# Minibinder mutations against the Bartonella DNA polymerase III chi subunit

Target, the chi subunit of DNA polymerase III from Bartonella: MVDILFYHLTQSTPENVLPVLVERALNNFDRVTIQCINEERRDAMDKHLWVYADGAFIGHGTECDEYPDLQPVFLTTGNENPNNSTIRFLIEGAVCSDIHSYQRLVVMFDSRDETQLNTARAQWKNYKAQNHNVTYWQQTEDRSWKKKA

Starting binder, a 92-residue minibinder: SEQERELRRVKRAARKLERLARAHGNPYPDLGDHLIAAIDRNADDLDEARRIVAVAAAFVSDAILRGVDLREVLTFDTAAGELEVPPDLRRR

Here is the predicted structure of the unmutated complex.
């Protein structure tokens, strides 16, 4: 059984939301993997983590960086988990084939993108059918979160 | 310029790494100074400056997680101001 959270974006992008959620995980001494849909989005998120706030820094790396097993945050397009993360983020329609080793899985999707929405619906059905602990959060107009299921 | 702004962010990250290590009971005085010296020697190569800080961040994270002395695993050649890549002691 894995705790699975669906984050339904309506007003923002993963770049706006992800750093805060990752910082919370790291403050709780968890390691994180962020799975992106493709290399272009992985590299954009990698760059974003360098610049997202002037006084903030999240240690991170990709498969192209040294010491992948030591990274607090690992960015990837595949299913690997070299830093032994307990929390995995799936953004923008990314799908992970084996989630059973994680304590928490976060599916972050933008319903304004039909492909992301359809992928998230399929993931929801699949994970519910596997009896995982699934919760669903929708972003409000003021960019806060409301639990919907 | 944009590259100058990005380089300043990398230097602030270096200072944060020193504070992070200290906050977790693994103080490394001068870590920030060593990193900034290495970054300054590579001021025209943002990718290398980021690599230096990323490697440092990986070792800081690992040292905190394993409870090992950061000074034992992350060293600098002070004469050249270069980050030394120590053997990965976990693989031994």

## The site

The site combined a helical stretch of the target around W50 and V51, loops carrying F29, D54, F57, E66 and Y67, and neighboring residues including R31, L70 and P72. It presented aromatic and aliphatic surfaces interspersed with charges.

The starting binder met it with two helices. Helix 1 placed R9 and R12 at target D54, laid A13, K16 and L17 against target F57, and reached target F29 with H24. Helix 3, from R50 to L65, ran across target W50, F57, E66, Y67, L70, P72 and R31.

Every structure and binding effect described here was computed, and none was measured. Each variant added one mutation to the baseline, meaning the best design up to that point, and was compared with it.

## A57->N

Binder A57, in helix 3, rested its methyl group on target F57. For the A57->N variant, predicted affinity for the target fell far below that of the baseline.

The asparagine still touched target F57 and also reached target G59, while binder R12 lost its packing and backbone hydrogen bond with target D54. An amide is larger than a methyl and costly to remove from water unless it finds hydrogen-bond partners, so it probably suited this aromatic surface poorly. The mutation was discarded.

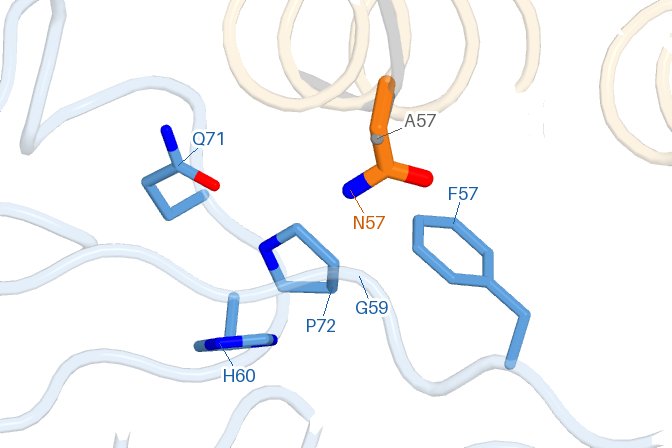
Close-up of A57->N with target F57, G59, H60, Q71 and P72, showing the old side chain in gray, the new one in orange and the target's residues in blue. In every panel, a dashed line is a polar contact in that particular model; only those that persist from model to model count as bonds in the text.

## F59->M

Binder F59, also in helix 3, lay against target Y67 and L70. Modelled binding to the target under F59->M was impaired.

The methionine made no lasting contact with the target, and binder R12 stopped packing against target D54. Methionine is hydrophobic, but its thin, flexible chain apparently could not replace the broad face of a ring. The baseline kept F59.

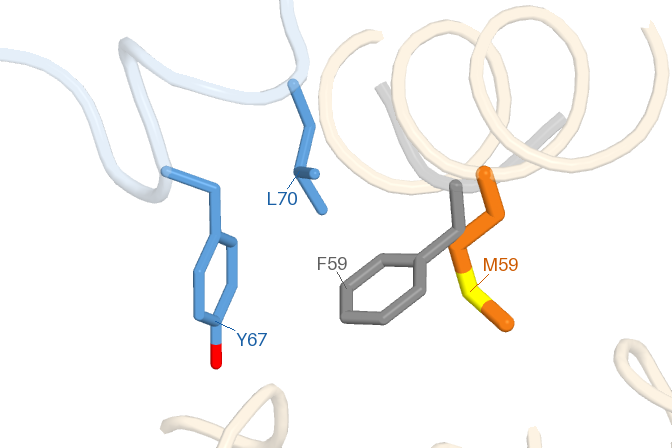
Close-up of F59->M with target Y67 and L70.

## L65->D

Binder L65, at the far end of the helix 3 contact surface, leaned on target R31. With L65->D in place, the binder was predicted to underperform the baseline.

The aspartate did form a salt bridge with target R31, although binder R12 again lost its packing and backbone hydrogen bond with target D54. The charge pair may have been worth less than the nonpolar packing it replaced, and aspartate is also a poor helix former. The mutation was not kept.

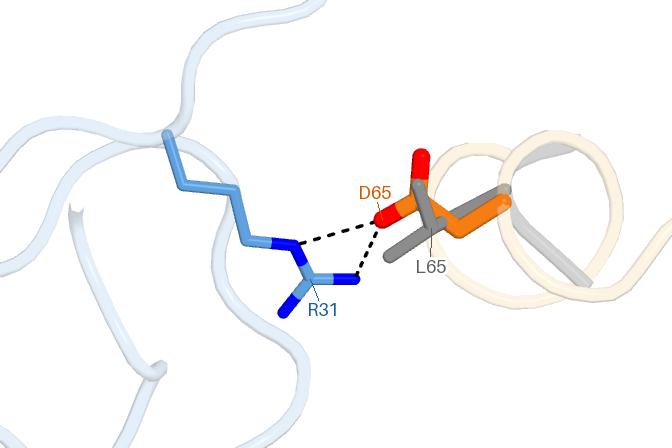
Close-up of L65->D with target R31.

## F59->L

This variant put a branched aliphatic side chain in place of the binder ring that touched target Y67 and L70. Computed affinity for the target dropped relative to the baseline.

The leucine only grazed target L70 and no longer met Y67. Binder R9 gained a hydrogen bond to the backbone of target V51, while R12 lost its packing and backbone hydrogen bond with target D54. Together with the methionine result, this suggested that position 59 needed the size and shape of the ring as well as its hydrophobicity. F59 stayed.

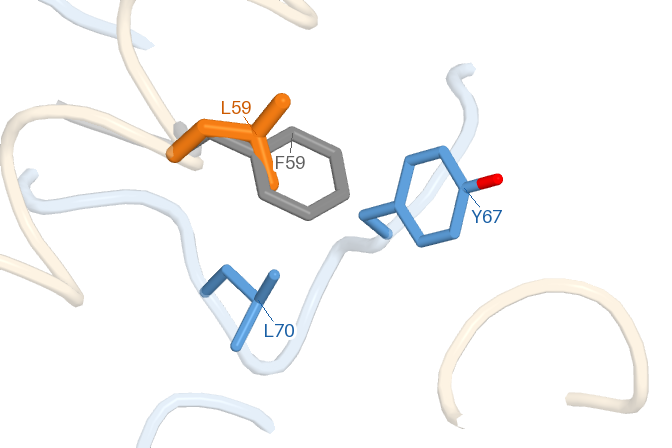
Close-up of F59->L with target Y67 and L70.

## R50->K

Binder R50, in helix 3, lay against the indole of target W50. Under R50->K, predicted binding was roughly preserved.

The lysine packed against the same tryptophan. Binder E6 picked up a contact with target V51, and R12 stopped packing against target D54. A long, positively charged side chain of either kind seemed able to cover the ring in this setting, but with no clear gain the baseline retained R50.

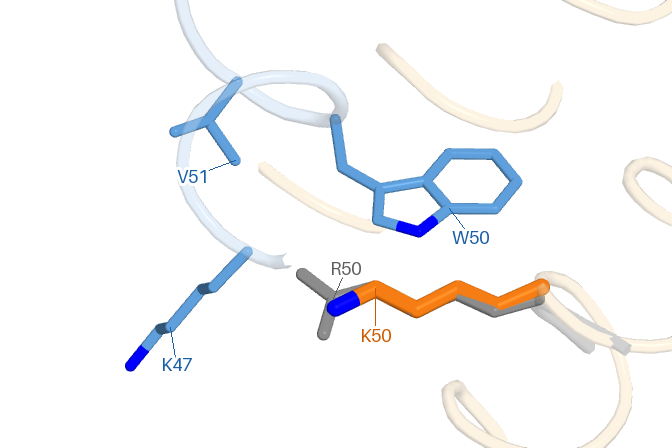
Close-up of R50->K with target K47, W50 and V51.

## A58->Y

Binder A58, in helix 3, sat against target L70. With A58->Y in place, the binder did far worse than the baseline in the predictions.

The variant could not be placed on the target with confidence, so no new contacts could be assigned. The likely explanation was that the helix lay too close to the target here to admit a tyrosine ring. The mutation was dropped.

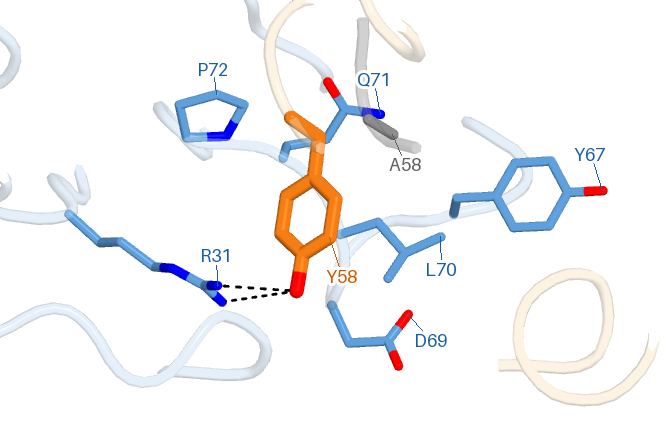
Close-up of A58->Y with target R31, Y67, D69, L70, Q71 and P72.

## L65->M

Here methionine replaced the binder leucine that rested on target R31. For this variant, predicted affinity stayed about level with the baseline.

The methionine kept the packing against target R31. Binder R12 lost the same contacts with target D54 as under L65->D, so that loss alone was unlikely to explain the aspartate result. Position 65 appeared to favor a nonpolar side chain without being strict about shape. The baseline was unchanged.

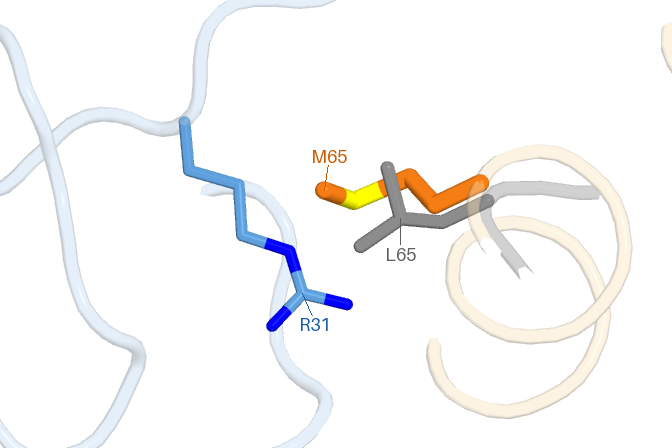
Close-up of L65->M with target R31.

## D88->R

Binder D88, in a loop near the C terminus, had no consistent contact with the target. Computed binding under D88->R was improved.

The arginine formed a salt bridge with target D69 and packed against target Y67 and L70. Reversing the charge plausibly put an attractive group near an acidic stretch of the target, and the longer chain could reach the surface already used by binder F59. The gain came even though binder R12 lost its packing and backbone hydrogen bond with target D54. This variant became the baseline.

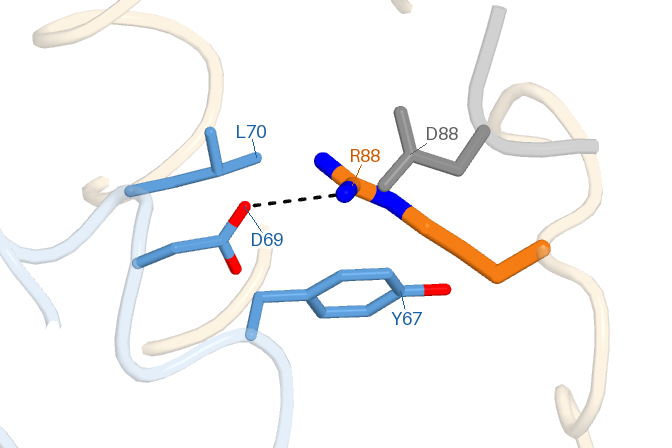
Close-up of D88->R with target Y67, D69 and L70.

## A57->N

Asparagine was next tried at position 57 in the binder carrying R88, where A57 still touched target F57. With the mutation in place, the binder was predicted to underperform the baseline by a wide margin.

The asparagine contacted target F57 and G59 as before. This time binder V55 lost its contact with target E66, and binder L65 lost its contact with target R31. Both belong to helix 3, which suggested that the larger side chain disturbed the seating of that helix. A57 was retained.

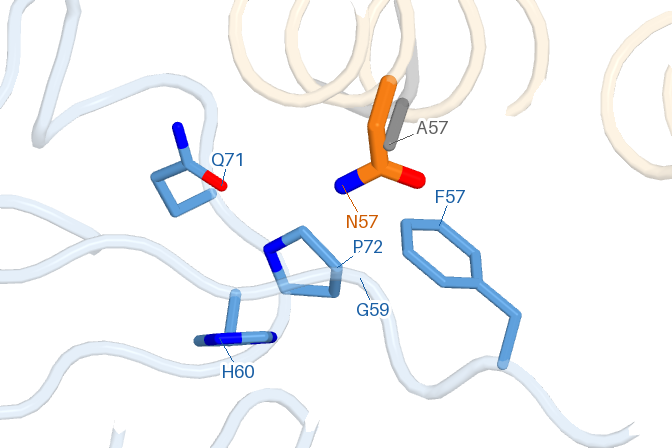
Close-up of A57->N with target F57, G59, H60, Q71 and P72.

## A58->L

In the baseline of this stage, binder A58 touched target L70 and Q71. For the A58->L variant, modelled affinity fell steeply.

As with tyrosine, no reliable bound arrangement emerged. Leucine is nonpolar and readily forms helices, so its bulk was the most plausible problem, and the space seemed to admit only a small side chain. The baseline kept A58.

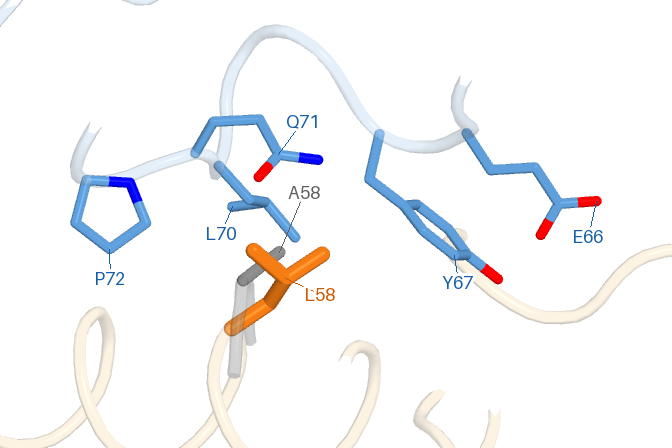
Close-up of A58->L with target E66, Y67, L70, Q71 and P72.

## A54->R

Binder A54, in helix 3, touched target W50. Predicted binding to the target under A54->R was improved.

The arginine kept the contact with target W50 and formed salt bridges with target D46 and D65. It also packed against target H60 and D65 and hydrogen-bonded to the H60 backbone. Unlike A57 and A58, this alanine evidently had room beyond it, leading to acidic groups that a methyl could not reach. Arginine probably fitted because its stem could lie along the tryptophan while its charged tip met those partners. The mutation joined R88 in the new baseline.

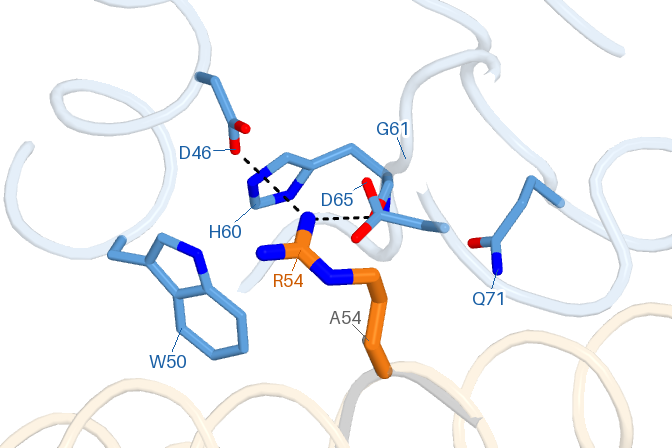
Close-up of A54->R with target D46, W50, H60, G61, D65 and Q71.

## A57->N

With both R54 and R88 present, asparagine again replaced the binder alanine that faced target F57. This variant was computed to underperform the baseline, though by less than in the earlier comparisons.

The asparagine once more touched target F57 and G59. Binder R54 gained a contact with target G61, while binder I64 lost one with target F29. The side effects differed in each background but the direction of the prediction did not, which pointed to a poor local fit of the amide. The mutation was discarded.

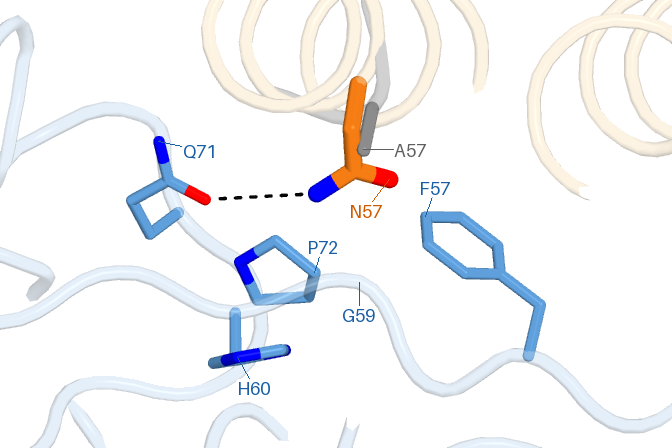
Close-up of A57->N with target F57, G59, H60, Q71 and P72.

## R50->K

Binder R50 still lay on target W50, now one helical turn from R54, when it was again changed to lysine. Predicted affinity for the target fell relative to the baseline.

The lysine kept the tryptophan contact. Binder K16 gained a contact with target G55, and binder D62 formed a salt bridge with target R31, so the contacts did not explain the decline. A substitution that had been neutral in the starting design did not stay neutral in this one, and R50 was kept.

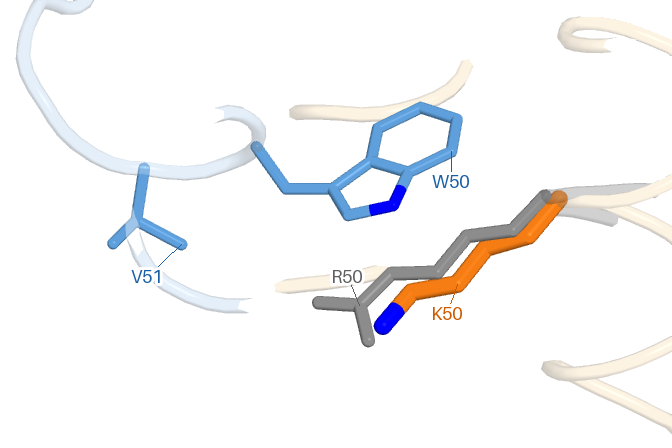
Close-up of R50->K with target W50 and V51.

## R9->Y

Binder R9, in helix 1, packed against target V51 and formed a salt bridge with target D54. Under R9->Y, computed binding was more or less preserved.

The tyrosine maintained the V51 packing and made a hydrogen bond to target D54 in place of the salt bridge. Further away, binder L65 gained a contact with target D30, while binder H24 and I64 both lost target F29. A nonpolar body with a hydrogen-bonding tip seemed sufficient at position 9, with or without a charge. The baseline retained R9.

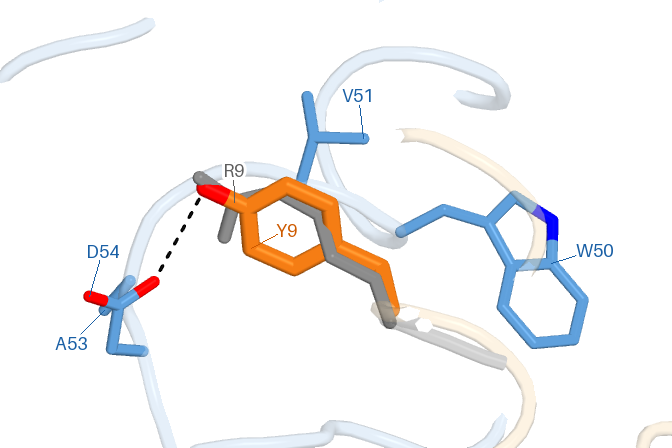
Close-up of R9->Y with target W50, V51, A53 and D54.

## E6->D

Binder E6, early in helix 1, only brushed target K47. With E6->D in place, the binder roughly matched the baseline in predicted binding.

The shorter aspartate made a similarly faint contact, now with target V51. Neither acid engaged the target much, which probably explained why the swap mattered so little. It was not adopted.

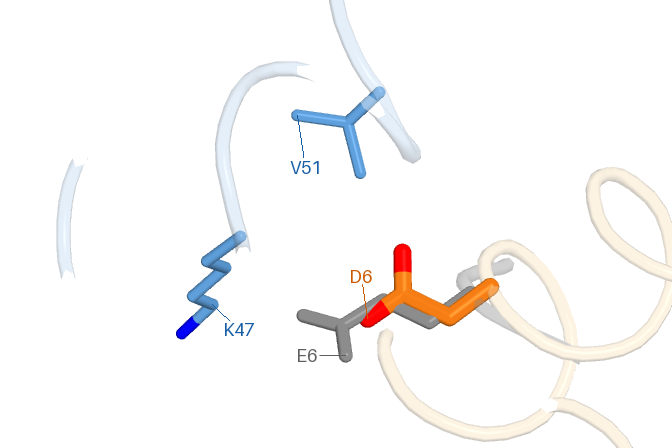
Close-up of E6->D with target K47 and V51.

## The resulting design

The best design overall carried D88->R and A54->R. It was predicted to bind far better than the starting binder, and its interface was modelled with confidence.

Final sequence: SEQERELRRVKRAARKLERLARAHGNPYPDLGDHLIAAIDRNADDLDEARRIVRVAAAFVSDAILRGVDLREVLTFDTAAGELEVPPRLRRR

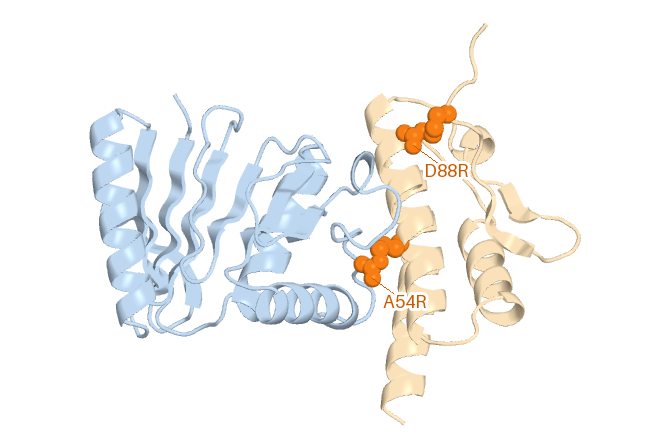
The whole final complex, with the target in pale blue, the binder in pale orange and the side chains that differ from the start as orange spheres.

## What this target wants from a binder

The predictions favored a closely seated helix 3, with alanine at binder position 57 against target F57, alanine at 58 against target L70, and phenylalanine at 59 across target Y67 and L70. They also favored long, positive side chains that combined packing with charge pairing: R54 along target W50 toward D46 and D65, and R88 beside target L70 and D69. Arginine was the safer choice at binder position 50.

The edges were more tolerant in the models. Binder position 65 accepted leucine or methionine against target R31, position 9 accepted arginine or tyrosine at target V51 and D54, and position 6 accepted either acid. Binder A13, K16, L17 and V53 also covered target F57, but were never varied.

The changes to avoid, on these predictions, were bulk at binder position 58, asparagine at 57, an aliphatic replacement for the ring at 59, and aspartate at 65. A new salt bridge was not enough in itself: the favored ones came with packing against the target, whereas the one at position 65 came at its expense.